# Minibinder design against a Roseospira CdiI domain

The binder covers a surface of the Roseospira CdiI immunity protein domain-containing protein made of a helix face, an adjoining alanine-rich loop and a rim of mostly acidic side chains. It is an 83-residue minibinder that meets this surface mainly with helices 1 and 3.

Target sequence: MAAFPHLDQLFGGYLHQDFDAVHGSFEEAVADFARTDPSRVEPLRQEMTRFLAHYGADADAEYTRRYGGDIALAAPDETAAALFGEIDALLVAAR

Starting binder: SRLEGLSARERRRYRRERLKAILRTGNPAALAQFVEEVYPEEEQRKIYERLLERLKLLAEVAKDPKKRKMYERLIEFIRRKLQ

Predicted complex (target, then binder):
């Protein structure tokens, strides 16, 4: 079973469903993840690439199983790849 | 509409936050309002079909019975909508 500990930390610690007291916080949460421990930025970026490569056509389903309860994908153009691209840009901006 | 004048990034953020709130409460009326507000009528059936698929996955793996019940409520609503 493939492991993604930095994705788990991001969603479990910063983007989880029970973190709902922080309204409009997606971008702030990603920035806070990066600023709290900058050394985990590159490992997270590598995990996002590895996740997409590993699951290929199954990436959206696997994303949904692991993280979709925190940030759901709804529209046809809303994919794990697109979301990870948004996260990647925010990580780079926060460095 | 509420999406008028928003950038593509701002529209994605709005959709994401609305859907998060809907999934947290399991509120079918809020889901219907979201779909009608955000998507053109010709896309709405596909949106409901995609949401149904993803809600089934969420219900299958949910460990919290309260969350599973909320997902199941939305699933039943969508099934009736697509009937």
């Amino acid at each position: 079973m493939a492991a993604f500990p930095h994705l788990d930390q991001l969603f479990g610690g910063y983007l989880h469903q029970d973190f709902d007291a922080v309204h409009g916080s997606f971008e702030e949460a990603v920035a806070d993840f990066a600023r709290t421990d900058p050394s985990r930025v590159e490992p997270l970026r590598q995990e996002m690439t590895r996740f997409l490569a590993h699951y290929g056509a199954d990436a959206d389903a696997e994303y949904t199983r692991r993280y979709g309860g925190d940030i759901a994908l709804a529209a046809p153009d809303e994919t794990a790849a697109a979301l990870f691209g948004e996260i990647d840009a925010l990580l780079v901006a926060a460095r | 509409s509420r999406l008028e004048g928003l950038s593509a990034r701002e529209r994605r953020r709005y959709r994401r936050e609305r859907l998060k709130a809907i999934l947290r409460t399991g509120n079918p009326a809020a889901l219907a309002q979201f779909v009608e507000e955000v998507y053109p009528e010709e896309e709405q059936r596909k949106i409901y079909e995609r949401l149904l698929e993803r809600l089934k996955l969420l219900a299958e793996v949910a460990k919290d019975p309260k969350k599973r019940k909320m997902y199941e409520r939305l699933i039943e609503f969508i099934r009736r909508k697509l009937q």

All structures and effects on binding described here come from computational prediction, not from experiments. Each mutant is compared with its parent, the best design so far, and its changes are dropped unless stated otherwise. Residues belong to the binder unless marked as the target's.

## 1. Arg12 to Phe, Leu58 to Ile

The predicted outcome of Arg12 to Phe with Leu58 to Ile is a large loss of binding. In the parent, Arg12 on helix 1 forms a salt bridge with target Glu86, and Leu58 on helix 3 rests against target Thr64 and Gly68. The mutant cannot be placed reliably on the target, and either the lost charge or the altered shape could be responsible.

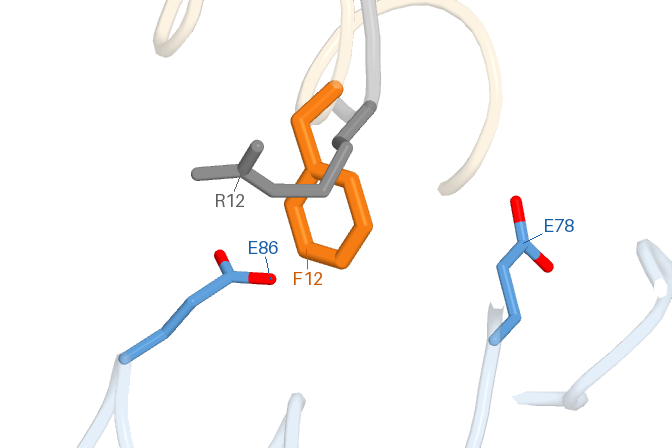
Arg12 to Phe, overlaid on the parent's pose, with the old side chain gray, the new one orange, and target Glu78 and Glu86 blue. In every panel, a dashed line is a polar contact in that particular model; the text counts only contacts that most of the models share.

## 2. Leu57 to Ala

Leu57 to Ala is expected to make the binder less potent than the parent. Leu57 on helix 3 covers target Ala61 and Thr64, whereas alanine only grazes that threonine. A methyl group is probably too short to bury this part of the target helix.

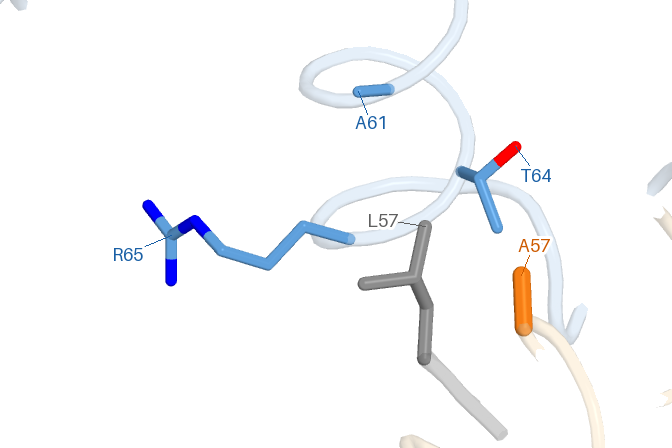
Leu57 to Ala beside target Ala61, Thr64 and Arg65.

## 3. Arg54 to Gln

For Arg54 to Gln, predicted binding is higher. This helix 3 position gives up a salt bridge with target Asp60 and a hydrogen bond to the backbone of target Leu73, but stays against target Thr64 and Leu73 and now hydrogen-bonds to the threonine. Arg50 takes over both lost interactions, which suggests that a smaller, neutral neighbour gives it room. Gln54 is carried forward.

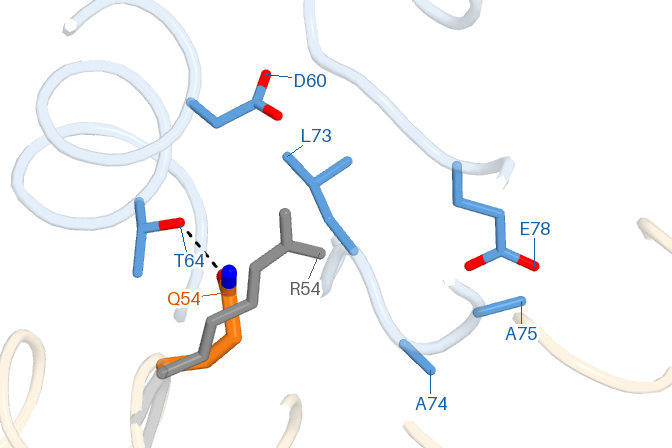
Arg54 to Gln with target Asp60, Thr64 and Leu73.

## 4. Leu58 to Gln

The computed verdict on Leu58 to Gln is strongly detrimental. Leucine lies over target Thr64, Gly68 and Gly69. Glutamine hydrogen-bonds to the backbone there, while Gln54 loses its bond to target Thr64. The new bonds apparently do not repay the loss of nonpolar cover over the glycines.

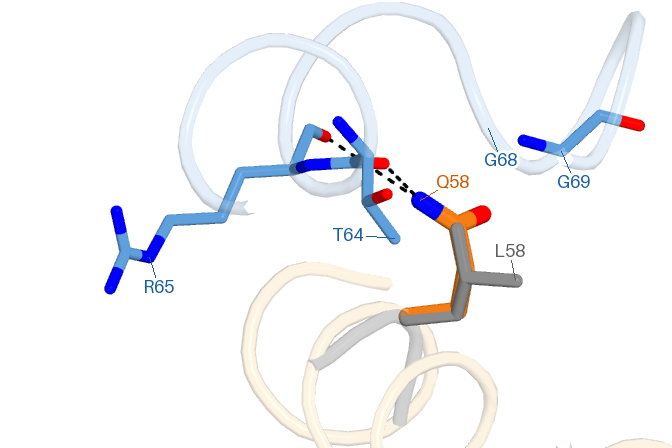
Leu58 to Gln with target Thr64, Gly68 and Gly69.

## 5. Arg16 to Ser, Lys20 to Arg

With Arg16 to Ser and Lys20 to Arg in helix 1, the binder is predicted to underperform the parent. Arg16 leans on target Ile71 and pairs with target Glu86, while serine hardly reaches the surface. Arg20 trades a backbone hydrogen bond at target Leu15 for one at target Gln17, and adds contact with target Phe19 and a salt bridge to target Asp20. Losing Arg16 may outweigh these gains, but neither change is tested alone.

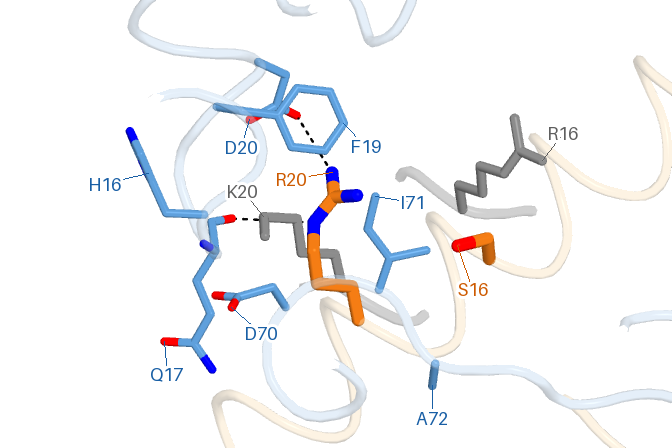
Arg16 to Ser and Lys20 to Arg among target Gln17, Phe19, Asp20 and Ile71.

## 6. Gln54 to Glu

The modelled result of Gln54 to Glu is a loss of binding. Glutamate still touches target Thr64 and Leu73, but the hydrogen bond to the threonine disappears. Since the shapes are similar, the likely causes are the missing amide donor and a negative charge near an acidic surface.

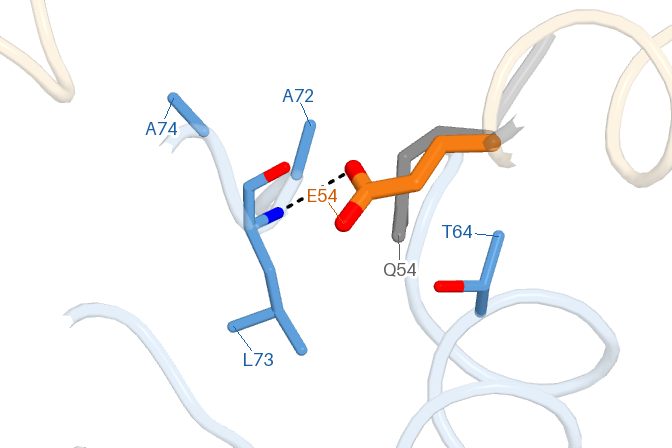
Gln54 to Glu beside target Thr64 and Leu73.

## 7. Leu57 to Glu

Leu57 to Glu is predicted to leave the binder far less potent than the parent. Glutamate gains a salt bridge with target Arg65 but loses contact with target Ala61, and hydrogen bonds from Lys20 and Gln54 also go. An ion pair seems a poor substitute for leucine's hydrophobic fit.

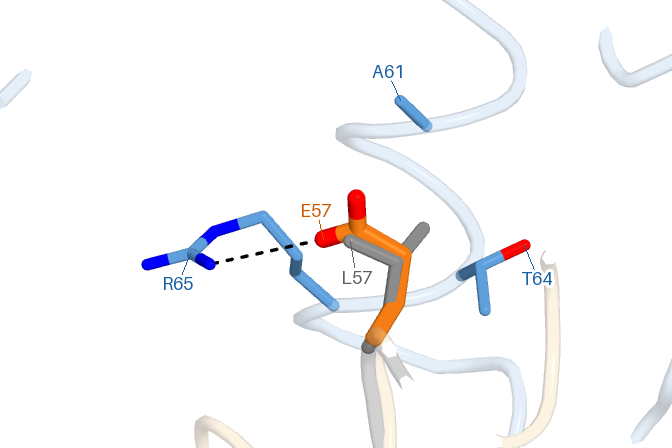
Leu57 to Glu with target Ala61, Thr64 and Arg65.

## 8. Leu57 to Phe

For Leu57 to Phe, computed binding is much lower. The parent's leucine nestles against target Ala61, Thr64 and Arg65, while the mutant has no dependable bound arrangement. The rigid ring may be too bulky, though there are no reliable contacts to confirm this.

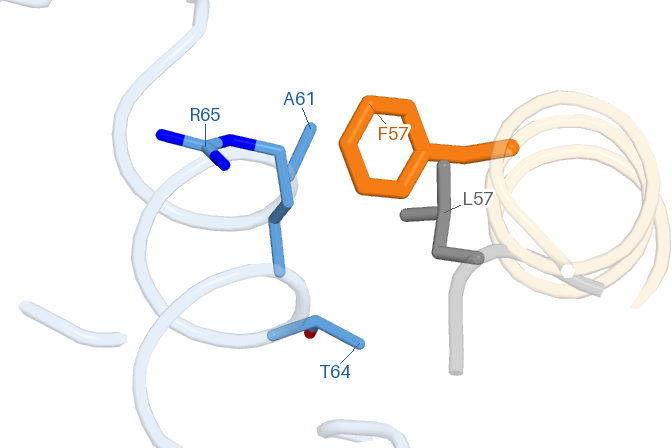
Leu57 to Phe near target Ala61, Thr64 and Arg65.

## 9. Arg50 to Lys

Arg50 to Lys comes out as beneficial in the prediction. On helix 3, lysine keeps the hydrogen bonds to the backbone of target Ala75 and Glu78, but gives up the one to target Leu73 and the salt bridge with target Asp60. Leu19 and Tyr39 gain contacts with target Ala74, so the slimmer side chain may let the target loop settle against the binder. Lys50 joins Gln54 in the parent.

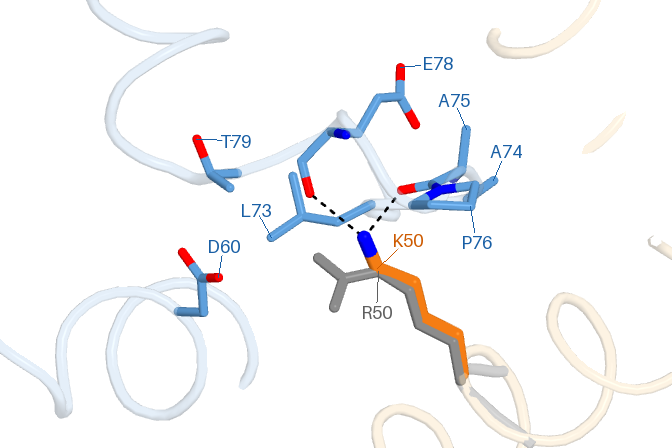
Arg50 to Lys with target Asp60, Leu73, Ala75 and Glu78.

## 10. Leu57 to Ile

With Leu57 changed to Ile, the binder is expected to fall short of the parent. Both side chains touch target Ala61, Thr64 and Arg65, but neighbouring Leu58 now loses target Gly69. Branching close to the backbone may disturb how helix 3 sits, even when size and hydrophobicity are preserved.

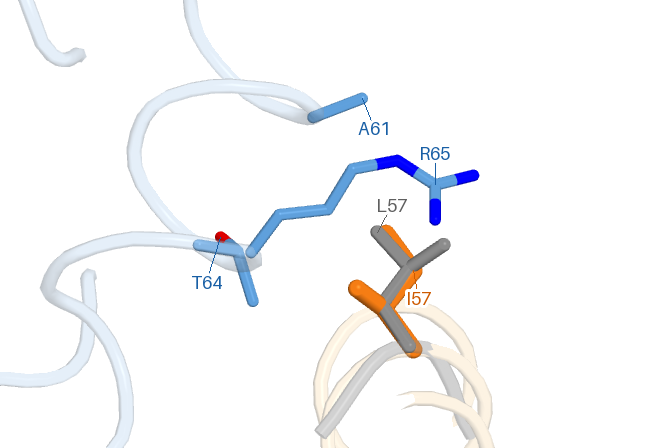
Leu57 to Ile beside target Ala61, Thr64 and Arg65.

## 11. Val61 to Gln

The predicted effect of Val61 to Gln is weaker engagement of the target. Either side chain at this helix 3 position lies against target Arg65, so the contacts do not explain the difference.

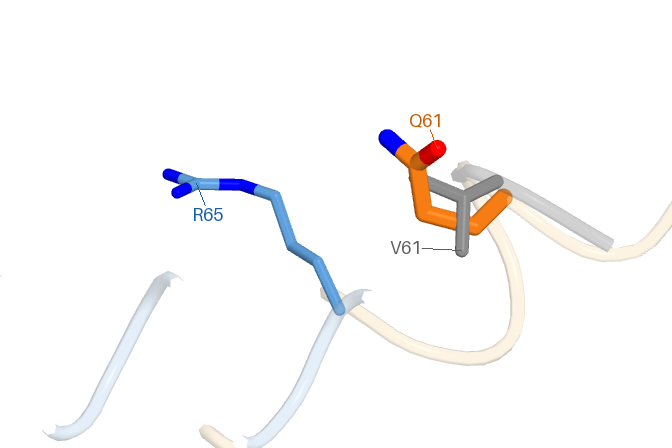
Val61 to Gln next to target Arg65.

## 12. Arg12 to Ser, Gln54 to Ile

Arg12 to Ser with Gln54 to Ile is expected to make the binder much less potent, and its position on the target becomes uncertain. Serine cannot replace the salt bridge to target Glu86, nor can isoleucine's side chain hydrogen-bond to the backbone of target Leu73. As in mutant 1, a second change obscures the contribution of Arg12.

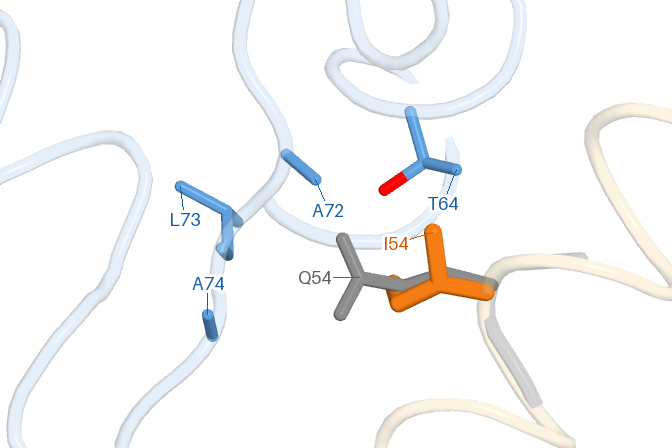
Gln54 to Ile, overlaid on the parent's pose, near target Thr64 and Leu73.

## 13. Arg13 to Glu

For Arg13 to Glu, predicted binding is about steady. Arg13 on helix 1 touches target Ser25 and pairs with target Glu27, whereas glutamate puts a like charge beside that acid. The salt bridge may contribute little, or new contacts from Lys50 to target Leu73 and Ala74 may compensate. The parent keeps Arg13.

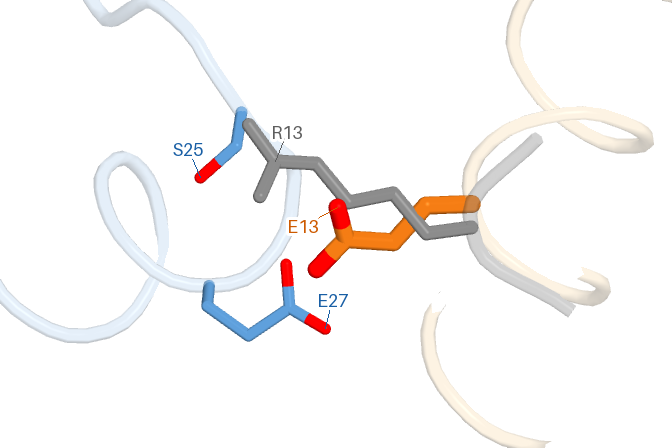
Arg13 to Glu with target Ser25 and Glu27.

## 14. Arg9 to Leu, Ile47 to Val

The computed verdict on Arg9 to Leu with Ile47 to Val is strongly detrimental. Helix 1 loses the salt bridge from Arg9 to target Glu27. On helix 3, Ile47 reaches target Ala75, but the shorter valine makes no lasting contact, and Tyr39 loses its hydrogen bond to target Ala74. Either change, or both, could account for the drop.

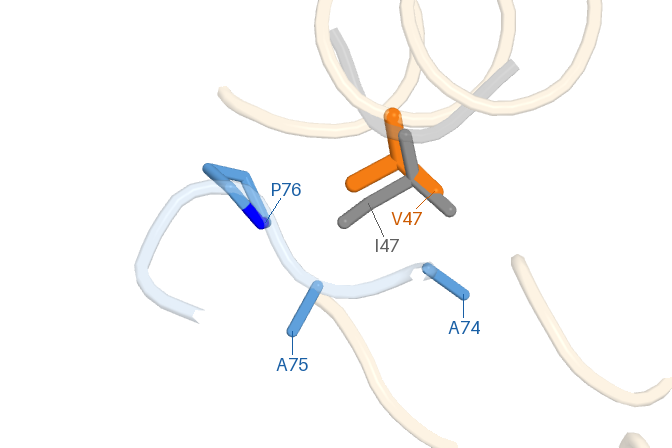
Ile47 to Val beside target Ala74, Ala75 and Pro76.

## 15. Thr25 to Ser, Tyr39 to Trp

With Thr25 to Ser and Tyr39 to Trp in place, the binder is predicted to outbind the parent. Position 25 on helix 1 has no persistent target contact before or after. In a binder loop, Trp39 replaces tyrosine's hydrogen bond to the target backbone with packing over target Ala74 and Ala75. Lys20 and Arg24 gain backbone hydrogen bonds to target Asp70 and His16, respectively.

A broad ring over small nonpolar residues is a plausible source of the gain, although it is not tested separately. Both changes are carried forward.

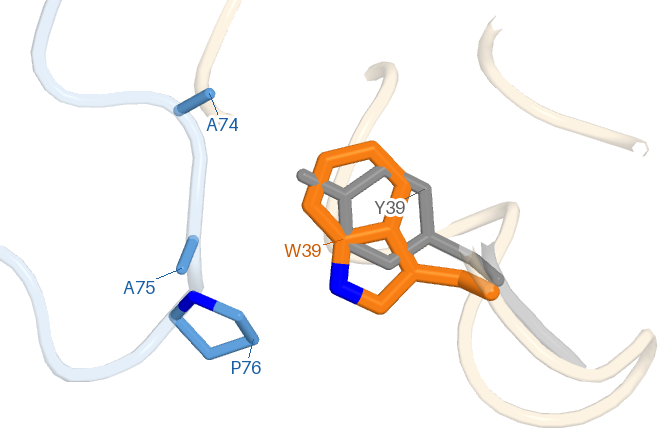
Tyr39 to Trp with target Ala74, Ala75 and Pro76.

## 16. Lys50 to Gln, Gln54 to Asn

The modelled outcome of Lys50 to Gln with Gln54 to Asn is a loss of binding. Lysine bonds to the backbone of target Leu73, Ala75 and Glu78, while glutamine holds only the alanine. Asn54 keeps its hydrogen bond to target Leu73 but no longer packs against it. A looser hold on this loop, through either change, is the likely cause.

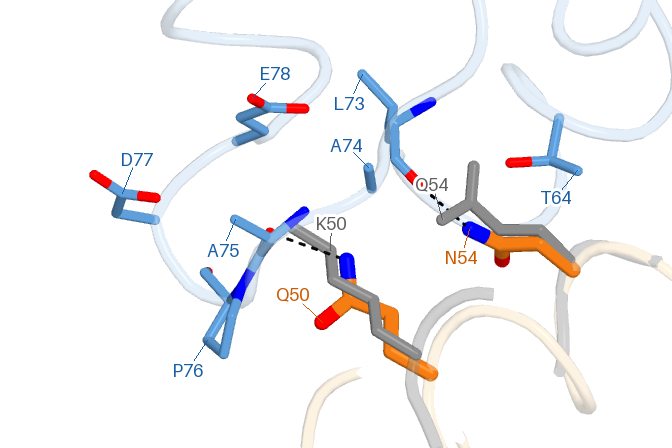
Lys50 to Gln and Gln54 to Asn with target Thr64, Leu73, Ala75 and Glu78.

## 17. Val61 to Ala

Val61 to Ala is expected to leave the binder about as potent as the parent. Like valine, alanine touches target Arg65. Alongside mutant 11, this suggests that a small nonpolar group is enough here and suits the site better than a longer polar one. Val61 stays.

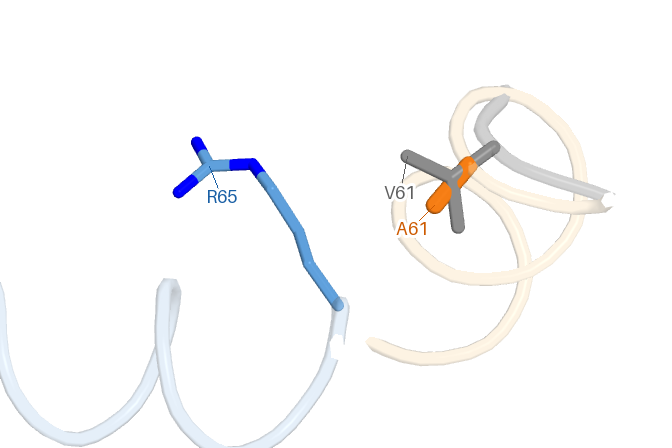
Val61 to Ala next to target Arg65.

## 18. Leu23 to Ile, Leu57 to Val

For Leu23 to Ile with Leu57 to Val, predicted binding is much lower. Leu23 on helix 1 skims target Gly68, Gly69 and Ala72, and isoleucine brushes only the last. Val57 keeps target Thr64 and Arg65 but loses target Ala61. The result agrees with the other replacements of Leu57, though position 23 may contribute.

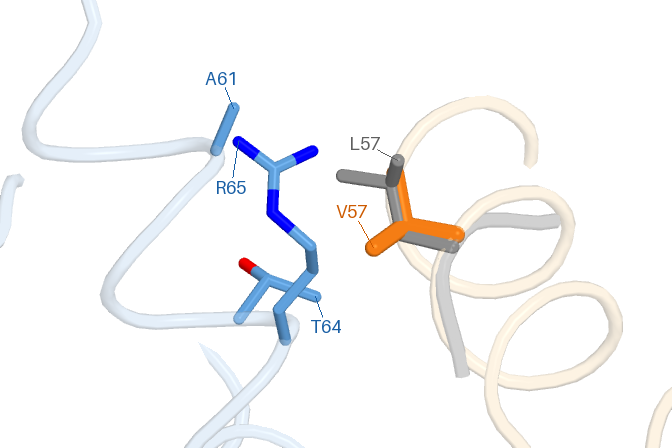
Leu57 to Val beside target Ala61, Thr64 and Arg65.

## The resulting design

The best design is mutant 15, which carries Thr25 to Ser, Tyr39 to Trp, Arg50 to Lys and Arg54 to Gln. It is predicted to bind far better than the starting binder, and its interface is modelled with confidence.

Final binder: SRLEGLSARERRRYRRERLKAILRSGNPAALAQFVEEVWPEEEQRKIYEKLLEQLKLLAEVAKDPKKRKMYERLIEFIRRKLQ

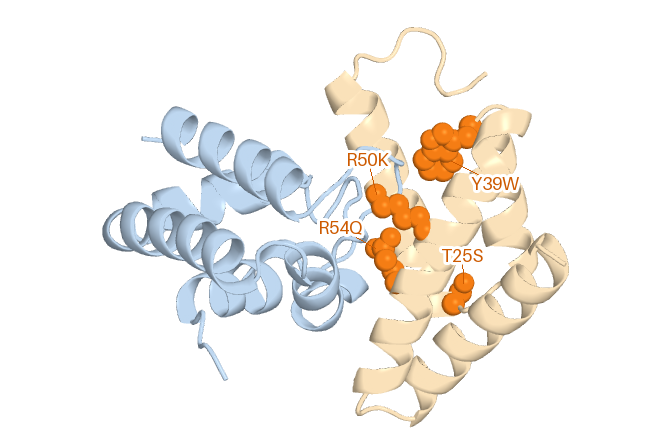
The final complex, with the target pale blue, the binder pale orange and side chains that differ from the start as orange spheres.

## What this target wants from a binder

Against the target helix, the predictions favor leucine at binder positions 57 and 58. Smaller, aromatic, acidic and beta-branched residues all fare worse at 57, as does glutamine at 58, so a new salt bridge or hydrogen bond is no reason to give up this packing. Position 61 accepts valine or alanine better than glutamine.

Along the target loop from Leu73 to Glu78, they favor Lys50 and Gln54 as hydrogen-bond donors to the backbone. Arginine is less suitable at either position, and glutamate is best avoided at 54. Trp39 and Ile47 supply nonpolar cover for the loop, although the evidence for each comes from paired changes.

On the acidic rim, they favor keeping Arg12 and Arg16 near target Glu86, again on the evidence of paired changes. Not every charge pair is essential, since position 13 tolerates a reversal with little predicted effect.